Engineer: The target is a bacterial WYL domain-containing protein: MPFDEKLKFLQQAIEGKKKLEIVYLKTSDEKSKRVIEPFYLGELDYQGKNFFGLEAYCFKRKEMRHFRVDRILEMKEVQ

The starting nanobody, numbered sequentially along its chain, is: QVQLQESGGGSVQAGGSLTLSCAASGYSIKYRTMGWFRQAPGKENEGVAAITALLDRTTYADSVKGRFTISRDNAKDTVYLRMNSLKPEDTAIYYCASGSIGRRAFSDYKYWGQGTQVTVSS

Predicted structure:
């Protein structure tokens, strides 16, 4: 999925209060599937670099988390 | 260095129209929510109009709905505010501002222009 289309999809999911199933690339480079409810897209300044971050509730961890958008490999709407 | 430069301000009679422009330099506005704000003499800064990145969702202050239109041209890194049916109470310094991709409301804008004066006389 092109980066711009990924961002548009996430913005639409936030607006529509949708849940998403994502394939996320962990820092260990292992893929993980999880269901999230996304709330906010923003820029993160981390160690002098800007990343697009997604604030979302993670149903696997049962907590709010920040995901790097560049590590979201796949996503689809669920329910 | 990020810079926002407003233009198109001026004096107009009530009922008239103006179009403000805001040119960005030093970065692309493609991934930015862009907004127009105004400050009248003796009043606090207020949000006027905002447009989100990519989906171009717009938000307007109630006082300008139906009269003002925000738009963006990412190829020119420029944001516009078309103001119709102007009233004396629209008299203010108008500021362009840039926020994060996820902002749609009138908060958390990081970069600001210098402002352009709009004066509406009866």

All structures and binding effects here are computed predictions, not experimental measurements.

What does Arg32Glu + Leu54Ile do to the binder?

Analyst: In CDR1, Arg32 forms a salt bridge with target Glu43, while Leu54 in CDR2 rests against target Leu7 and Lys8. The variant is predicted to bind more weakly, so the starting design remains the template, the best so far. No reliable pose emerges. Glu32 may repel Glu43, but the two swaps cannot be judged separately.

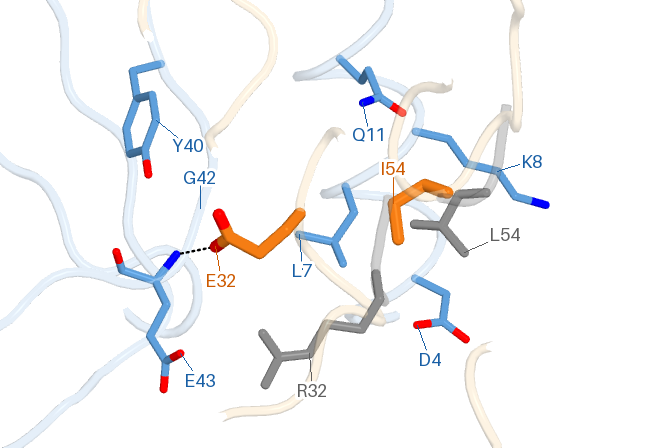
Arg32Glu + Leu54Ile near target Leu7, Lys8 and Glu43, with old side chains gray, new ones orange and target residues blue. Each close-up shows one of several predicted models, with close polar atoms joined by dashes; the discussion ignores those that don't recur across predictions.

Engineer: What about Ser100Arg in CDR3?

Analyst: Ser100 hydrogen-bonds to target Tyr40. The predicted effect is negative on this template. The arginine cannot be placed with confidence; perhaps the loop, as it stands, struggles to accommodate it.

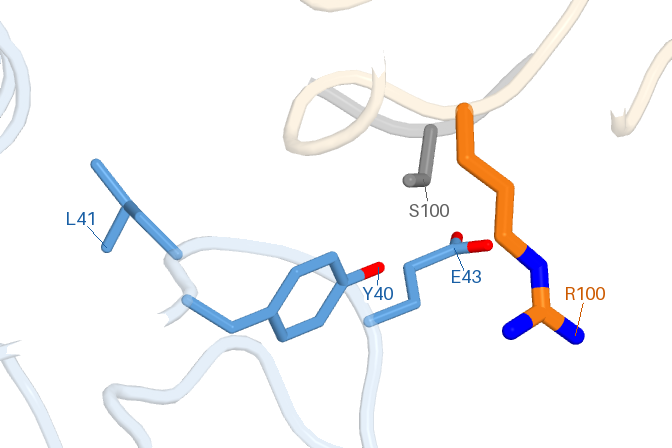
Ser100Arg beside target Tyr40, Leu41 and Glu43.

Engineer: And Asp108Gly, farther along CDR3?

Analyst: Asp108 has no lasting contact with the target. This variant is predicted to bind more tightly and becomes the template. Gly108 has no steady partner either, so contacts don't explain the gain. Removing a charge or freeing the backbone may change how the loop settles.

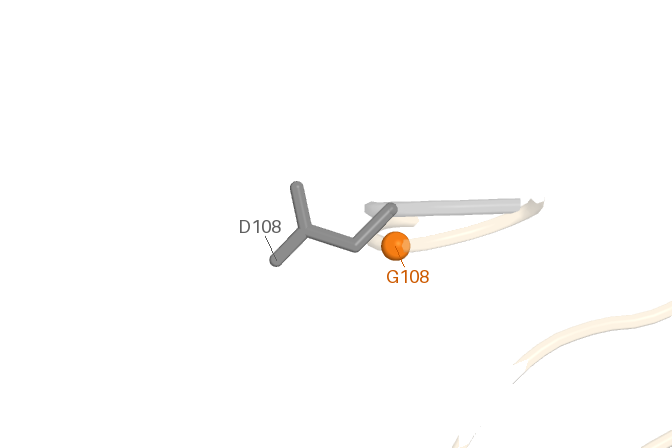
Asp108Gly, with no target residue close enough to draw.

Engineer: How does Arg32Gly + Ala53Ser fare?

Analyst: Arg32 pairs with target Glu43, and Ala53 in CDR2 only grazes target Gln11. The predicted effect is strongly negative, and the binding geometry is uncertain. Glycine cannot supply the salt bridge, a plausible cost, though the serine may contribute too.

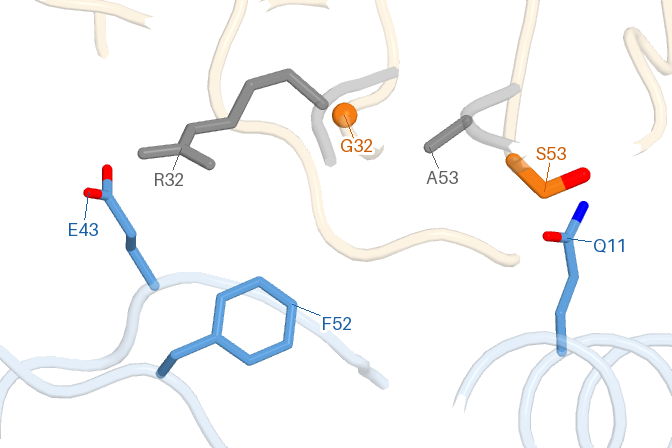
Arg32Gly + Ala53Ser with target Gln11, Glu43 and Phe52.

Engineer: What happens with Thr52Leu + Lys110Arg?

Analyst: Thr52 in CDR2 hydrogen-bonds to target Gln11, and Lys110 in CDR3 makes a salt bridge with target Asp45. The variant is predicted to bind more weakly, with no dependable pose. Leucine lacks threonine's hydroxyl, while arginine keeps the charge but changes its reach and shape. Either could be responsible.

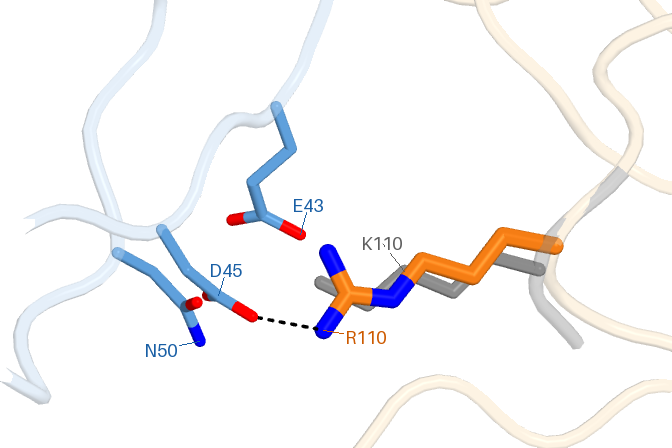
Lys110Arg near target Glu43, Asp45 and Asn50.

Engineer: And Leu54Phe + Arg57Gln, both in CDR2?

Analyst: Leu54 lies against target Leu7 and Lys8, and Arg57 runs alongside target Glu15, forming a salt bridge. Together the swaps have a large negative predicted effect. The new contacts are unresolved, but lost charge pairing and extra bulk against the target's helix are both possible causes.

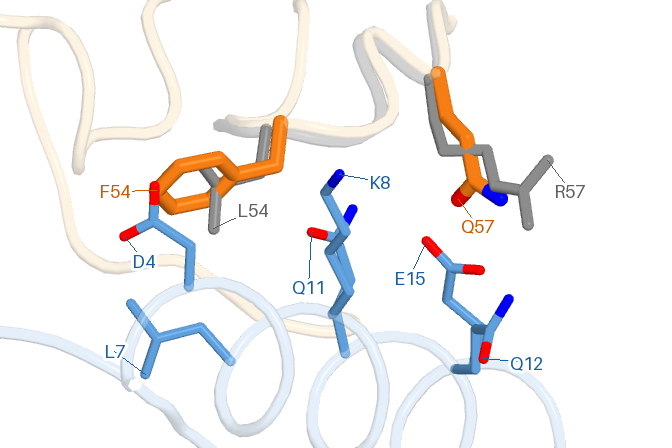
Leu54Phe + Arg57Gln with target Leu7, Lys8 and Glu15.

Engineer: What does Arg57Lys + Arg103Lys give?

Analyst: Arg57 pairs with target Glu15. Arg103 in CDR3 hydrogen-bonds to the target backbone at Ile14 and Pro38, nestles against Ile14, Lys17, Glu37 and Phe39, and forms a salt bridge with Glu37. The variant is predicted to bind much more weakly and has no clear placement. Both charges survive, so arginine's flat, multi-donor guanidinium group probably matters at one or both sites.

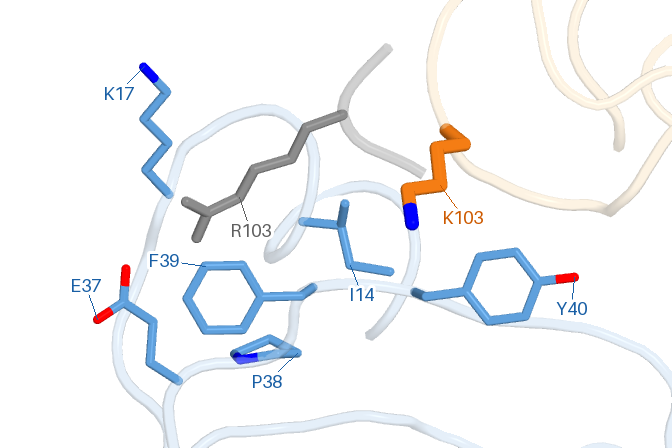
Arg103Lys among target Ile14, Lys17, Glu37, Pro38 and Phe39.

Engineer: How about Ser100Arg on the template carrying Gly108?

Analyst: Here Ser100 merely brushes target Leu41, Gly42 and Glu43. The predicted effect is positive, and Arg100 joins the template. It lies against target Tyr40 and reaches Glu55 for a salt bridge, which likely accounts for the gain. The same swap lost before Asp108Gly, so its value appears to depend on the rest of the loop.

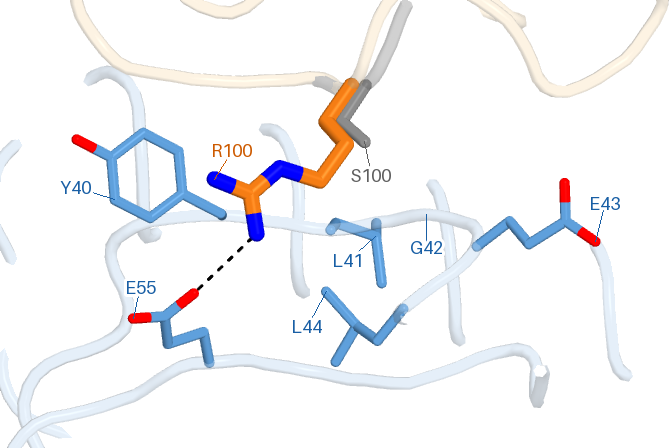
Ser100Arg with target Tyr40, Leu41, Glu43 and Glu55.

Engineer: What comes of Tyr31Phe + Ala53Asn?

Analyst: Tyr31 in CDR1 sits against target Phe3, Asp4, Leu7 and Phe52 and hydrogen-bonds to Asp4. The backbone of Ala53 hydrogen-bonds to target Gln11. This variant is predicted to bind far more weakly. Phe31 keeps the hydrophobic contacts but loses Asp4, Asn53 has no stable partner, and binder Thr52 also loses its bond to Gln11. The missing hydrogen bonds are the likely cost, though neither swap is isolated.

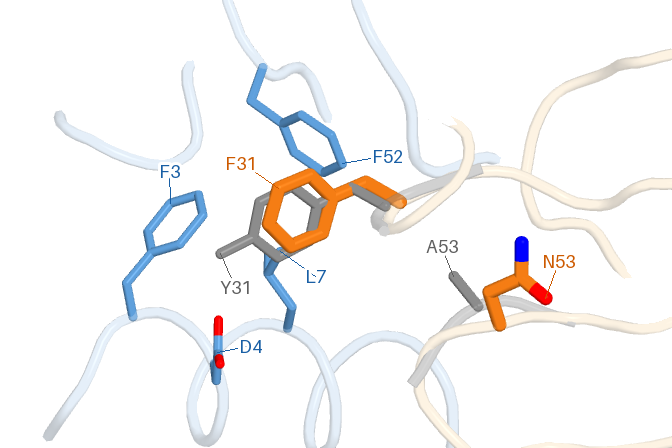
Tyr31Phe + Ala53Asn with target Phe3, Asp4, Leu7 and Phe52.

Engineer: And Gly102Glu in CDR3?

Analyst: Gly102 lightly touches target Ile14, Phe39 and Tyr40. On this template, the predicted effect is strongly negative. No trustworthy pose shows why; the loop in its present form may have trouble fitting a side chain there.

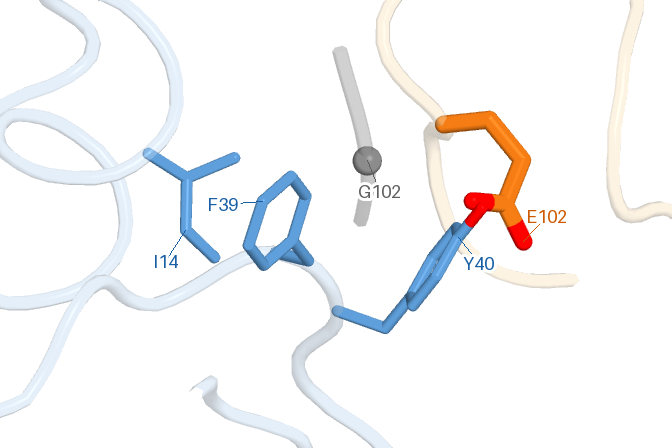
Gly102Glu beside target Ile14, Phe39 and Tyr40.

Engineer: What does Leu54Phe do alone?

Analyst: Leu54 contacts target Leu7 and Lys8. With phenylalanine, the nanobody is predicted to bind more weakly. The ring meets the same residues, but binder Arg57 no longer lies snugly against target Glu15. The added bulk may shift CDR2 along the helix.

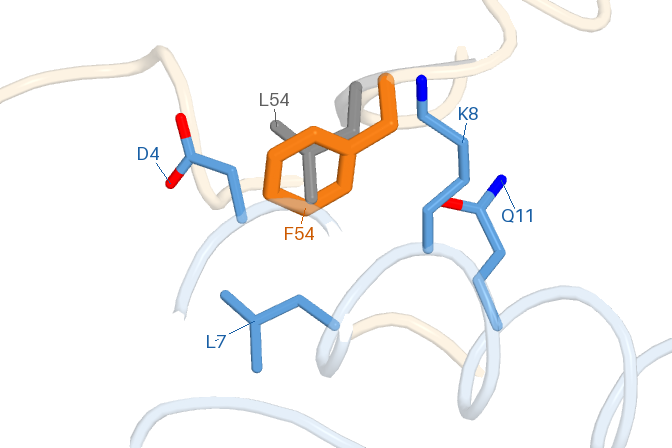
Leu54Phe near target Asp4, Leu7, Lys8 and Gln11.

Engineer: How does Ser107Gly turn out?

Analyst: Ser107 in CDR3 makes no persistent target contact. The predicted effect is large and negative, and the pose is uncertain. Direct contacts offer no explanation, although the serine might help hold the loop's shape.

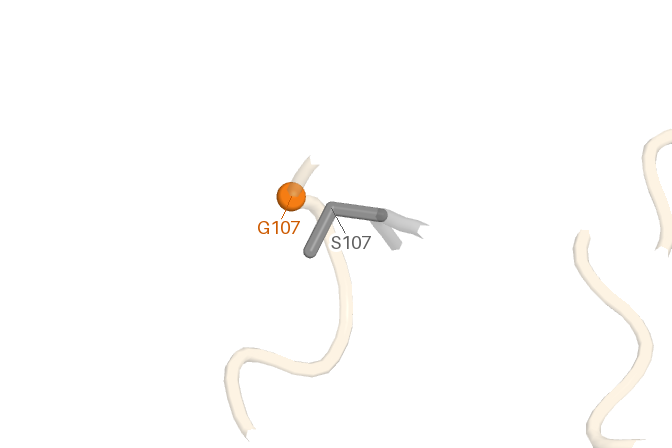
Ser107Gly, with no target residue near enough to show.

Engineer: And Arg57Lys by itself?

Analyst: Arg57 both rests against target Glu15 and pairs with its charge. The variant is predicted to bind more weakly. Lys57 retains the salt bridge but loses the close packing, suggesting that arginine's shape contributes beyond its charge.

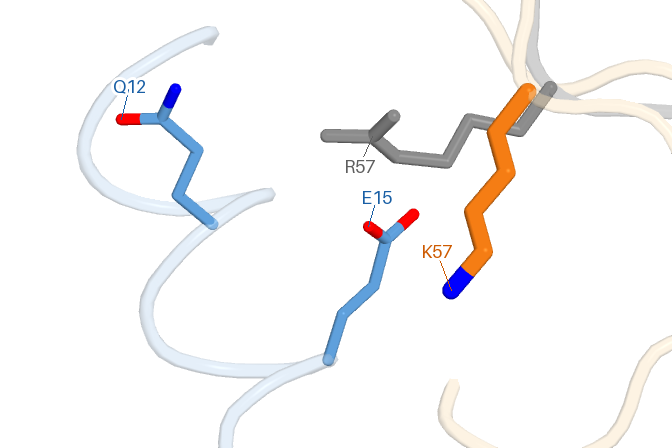
Arg57Lys beside target Gln12 and Glu15.

Engineer: What about Arg103Ser?

Analyst: Arg103 spans the target's Ile14, Lys17 and the strand from Glu37 to Phe39. Serine there has a strongly negative predicted effect. Its contacts cannot be assigned reliably, but such a short, neutral side chain presumably cannot replace the salt bridge, backbone hydrogen bonds and packing.

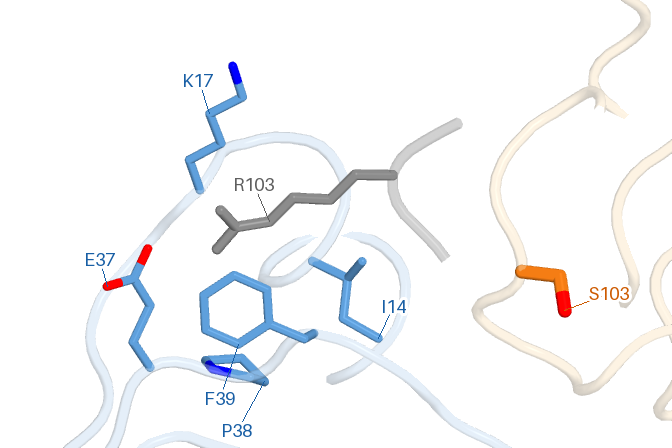
Arg103Ser with target Ile14, Lys17, Glu37, Pro38 and Phe39.

Engineer: What happens with Gly102Glu + Ala105Pro?

Analyst: Gly102 skims target Ile14, Phe39 and Tyr40, while Ala105, also in CDR3, has no steady contact. The variant is predicted to bind more tightly, and both swaps enter the template. Glu102 settles against target Tyr40, and Pro105 has no regular partner. Binder Lys110 gains a hydrogen bond to target Asn50, while Arg100 loses its salt bridge to target Glu55 and Arg103 its packing against target Glu37.

Since Gly102Glu alone fares poorly, proline may constrain the loop in a shape that accommodates glutamate. Whether proline would help alone is unknown.

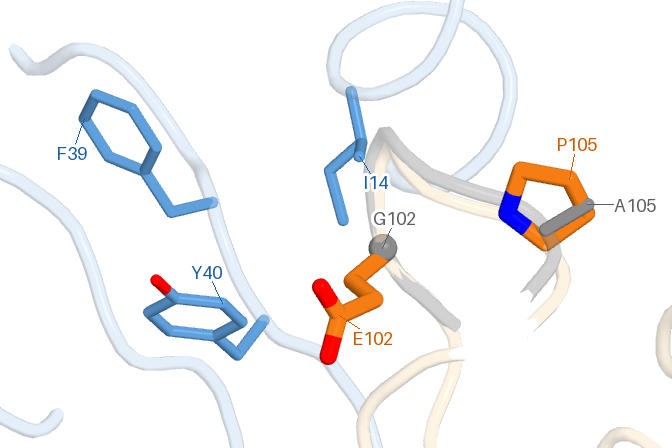
Gly102Glu + Ala105Pro with target Ile14, Phe39 and Tyr40.

Engineer: How does Ile101Phe fare?

Analyst: Ile101 in CDR3 fits against target Gln11 and Leu41, and its backbone hydrogen-bonds to that of Leu41. This variant is predicted to bind much more weakly, without a well-defined pose. The larger ring may crowd the space between helix and strand and disturb the backbone pairing.

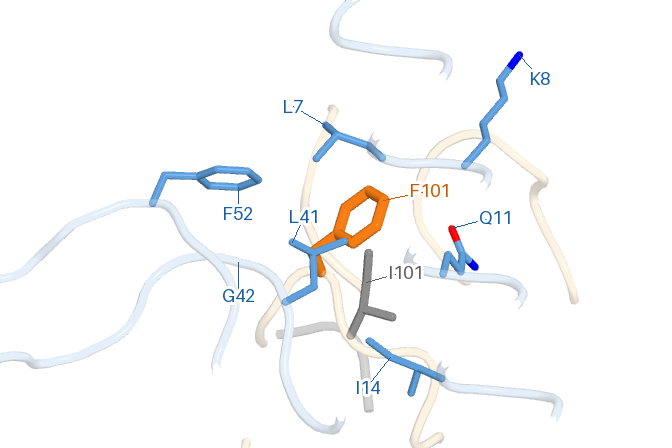
Ile101Phe among target Leu7, Gln11, Ile14, Leu41 and Phe52.

Engineer: And Thr52Glu + Arg57Lys?

Analyst: Thr52 hydrogen-bonds to target Gln11, and Arg57 holds target Glu15 through packing and a salt bridge. The predicted effect is sharply negative. Glu52 keeps the Gln11 bond but brings a negative charge near Glu15, which Lys57 now hardly reaches. Repulsion may compound the cost seen for Arg57Lys on the earlier template.

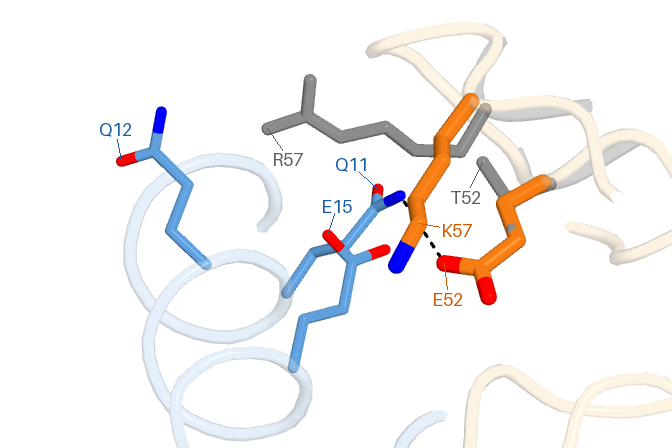
Thr52Glu + Arg57Lys near target Gln11, Gln12 and Glu15.

Engineer: What does Glu102Trp do?

Analyst: Glu102 leans on target Tyr40. With tryptophan, the design is predicted to bind far more weakly. No convincing placement results, and the bulky indole may simply be too large for this spot.

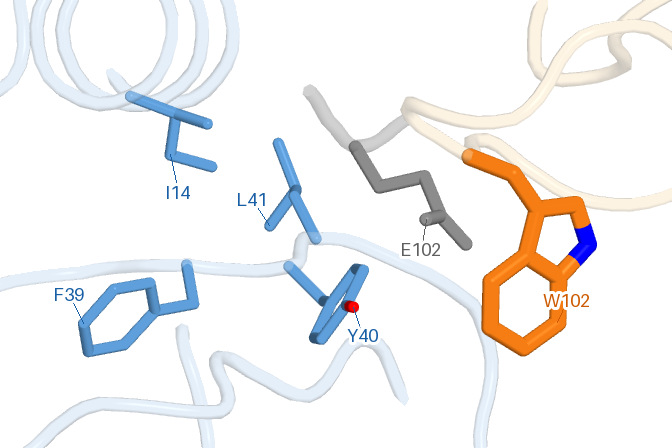
Glu102Trp beside target Ile14, Phe39, Tyr40 and Leu41.

Engineer: And Leu55Gln in CDR2?

Analyst: Leu55 covers target Lys8, Gln11 and Gln12 on the helix. The swap's predicted effect is strongly negative. Gln55 still meets Lys8 and Gln12 but loses Gln11, and binder Arg57 loses its packing against target Glu15. These polar target side chains have hydrocarbon stems, which probably suit leucine better than an amide.

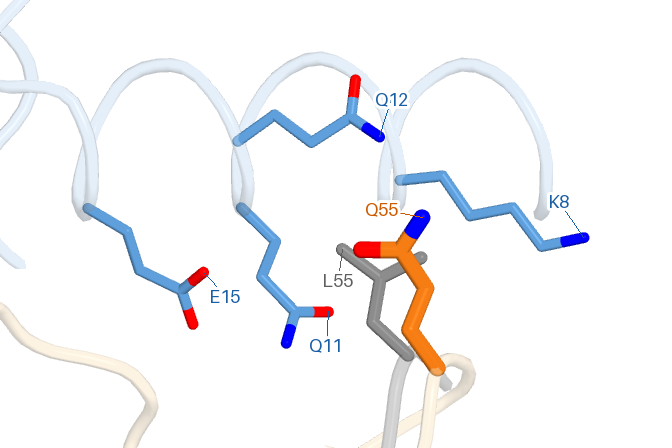
Leu55Gln with target Lys8, Gln11, Gln12 and Glu15.

Engineer: Which design is best overall?

Analyst: The template carrying Ser100Arg + Gly102Glu + Ala105Pro + Asp108Gly, all in CDR3. It is predicted to bind much more tightly than the start, with moderate confidence in the modelled interface. Its sequence is: QVQLQESGGGSVQAGGSLTLSCAASGYSIKYRTMGWFRQAPGKENEGVAAITALLDRTTYADSVKGRFTISRDNAKDTVYLRMNSLKPEDTAIYYCASGRIERRPFSGYKYWGQGTQVTVSS

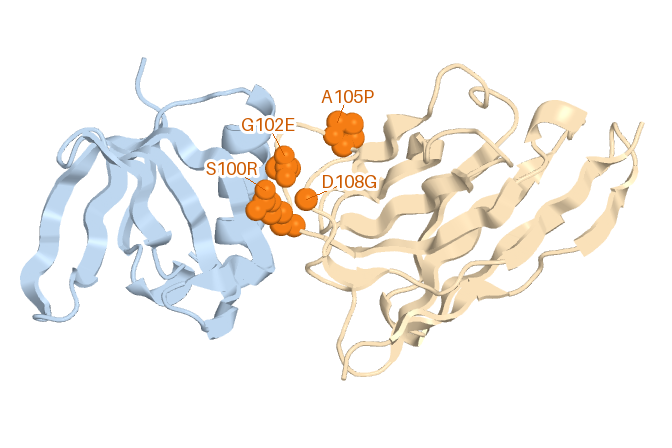
The whole final complex, with the target pale blue, the binder pale orange and side chains that differ from the start as orange spheres.

Engineer: What does this target want from a binder?

Analyst: Along the target's helix, the predictions favor the binder's original residues. Lys30 pairs with target Asp4, and Tyr31 offers that residue a hydrogen bond while its ring covers Phe3, Leu7 and Phe52. Binder Thr52 and the Ala53 backbone hydrogen-bond to target Gln11, leucines at 54 and 55 supply aliphatic packing, and Arg57 suits target Glu15 better than lysine does.

Along the strands, they favor positive binder side chains facing target acids: Arg32 to Glu43, Arg103 to Glu37 and Lys110 to Asp45, with Tyr111 also hydrogen-bonding to Glu43. Binder Ile101 fits against target Leu41, while the long side chains of Arg100 and Glu102 lie against target Tyr40. Those two depend on the loop around them, since Arg100 helps only once Gly108 is present, and Glu102 is favored only alongside Pro105.

The predictions argue against large aromatics at binder positions 54, 101 and 102, glutamine at 55, shortening Arg103, glycine at 107 and, more tentatively, a negative charge near target Glu15 or Glu43.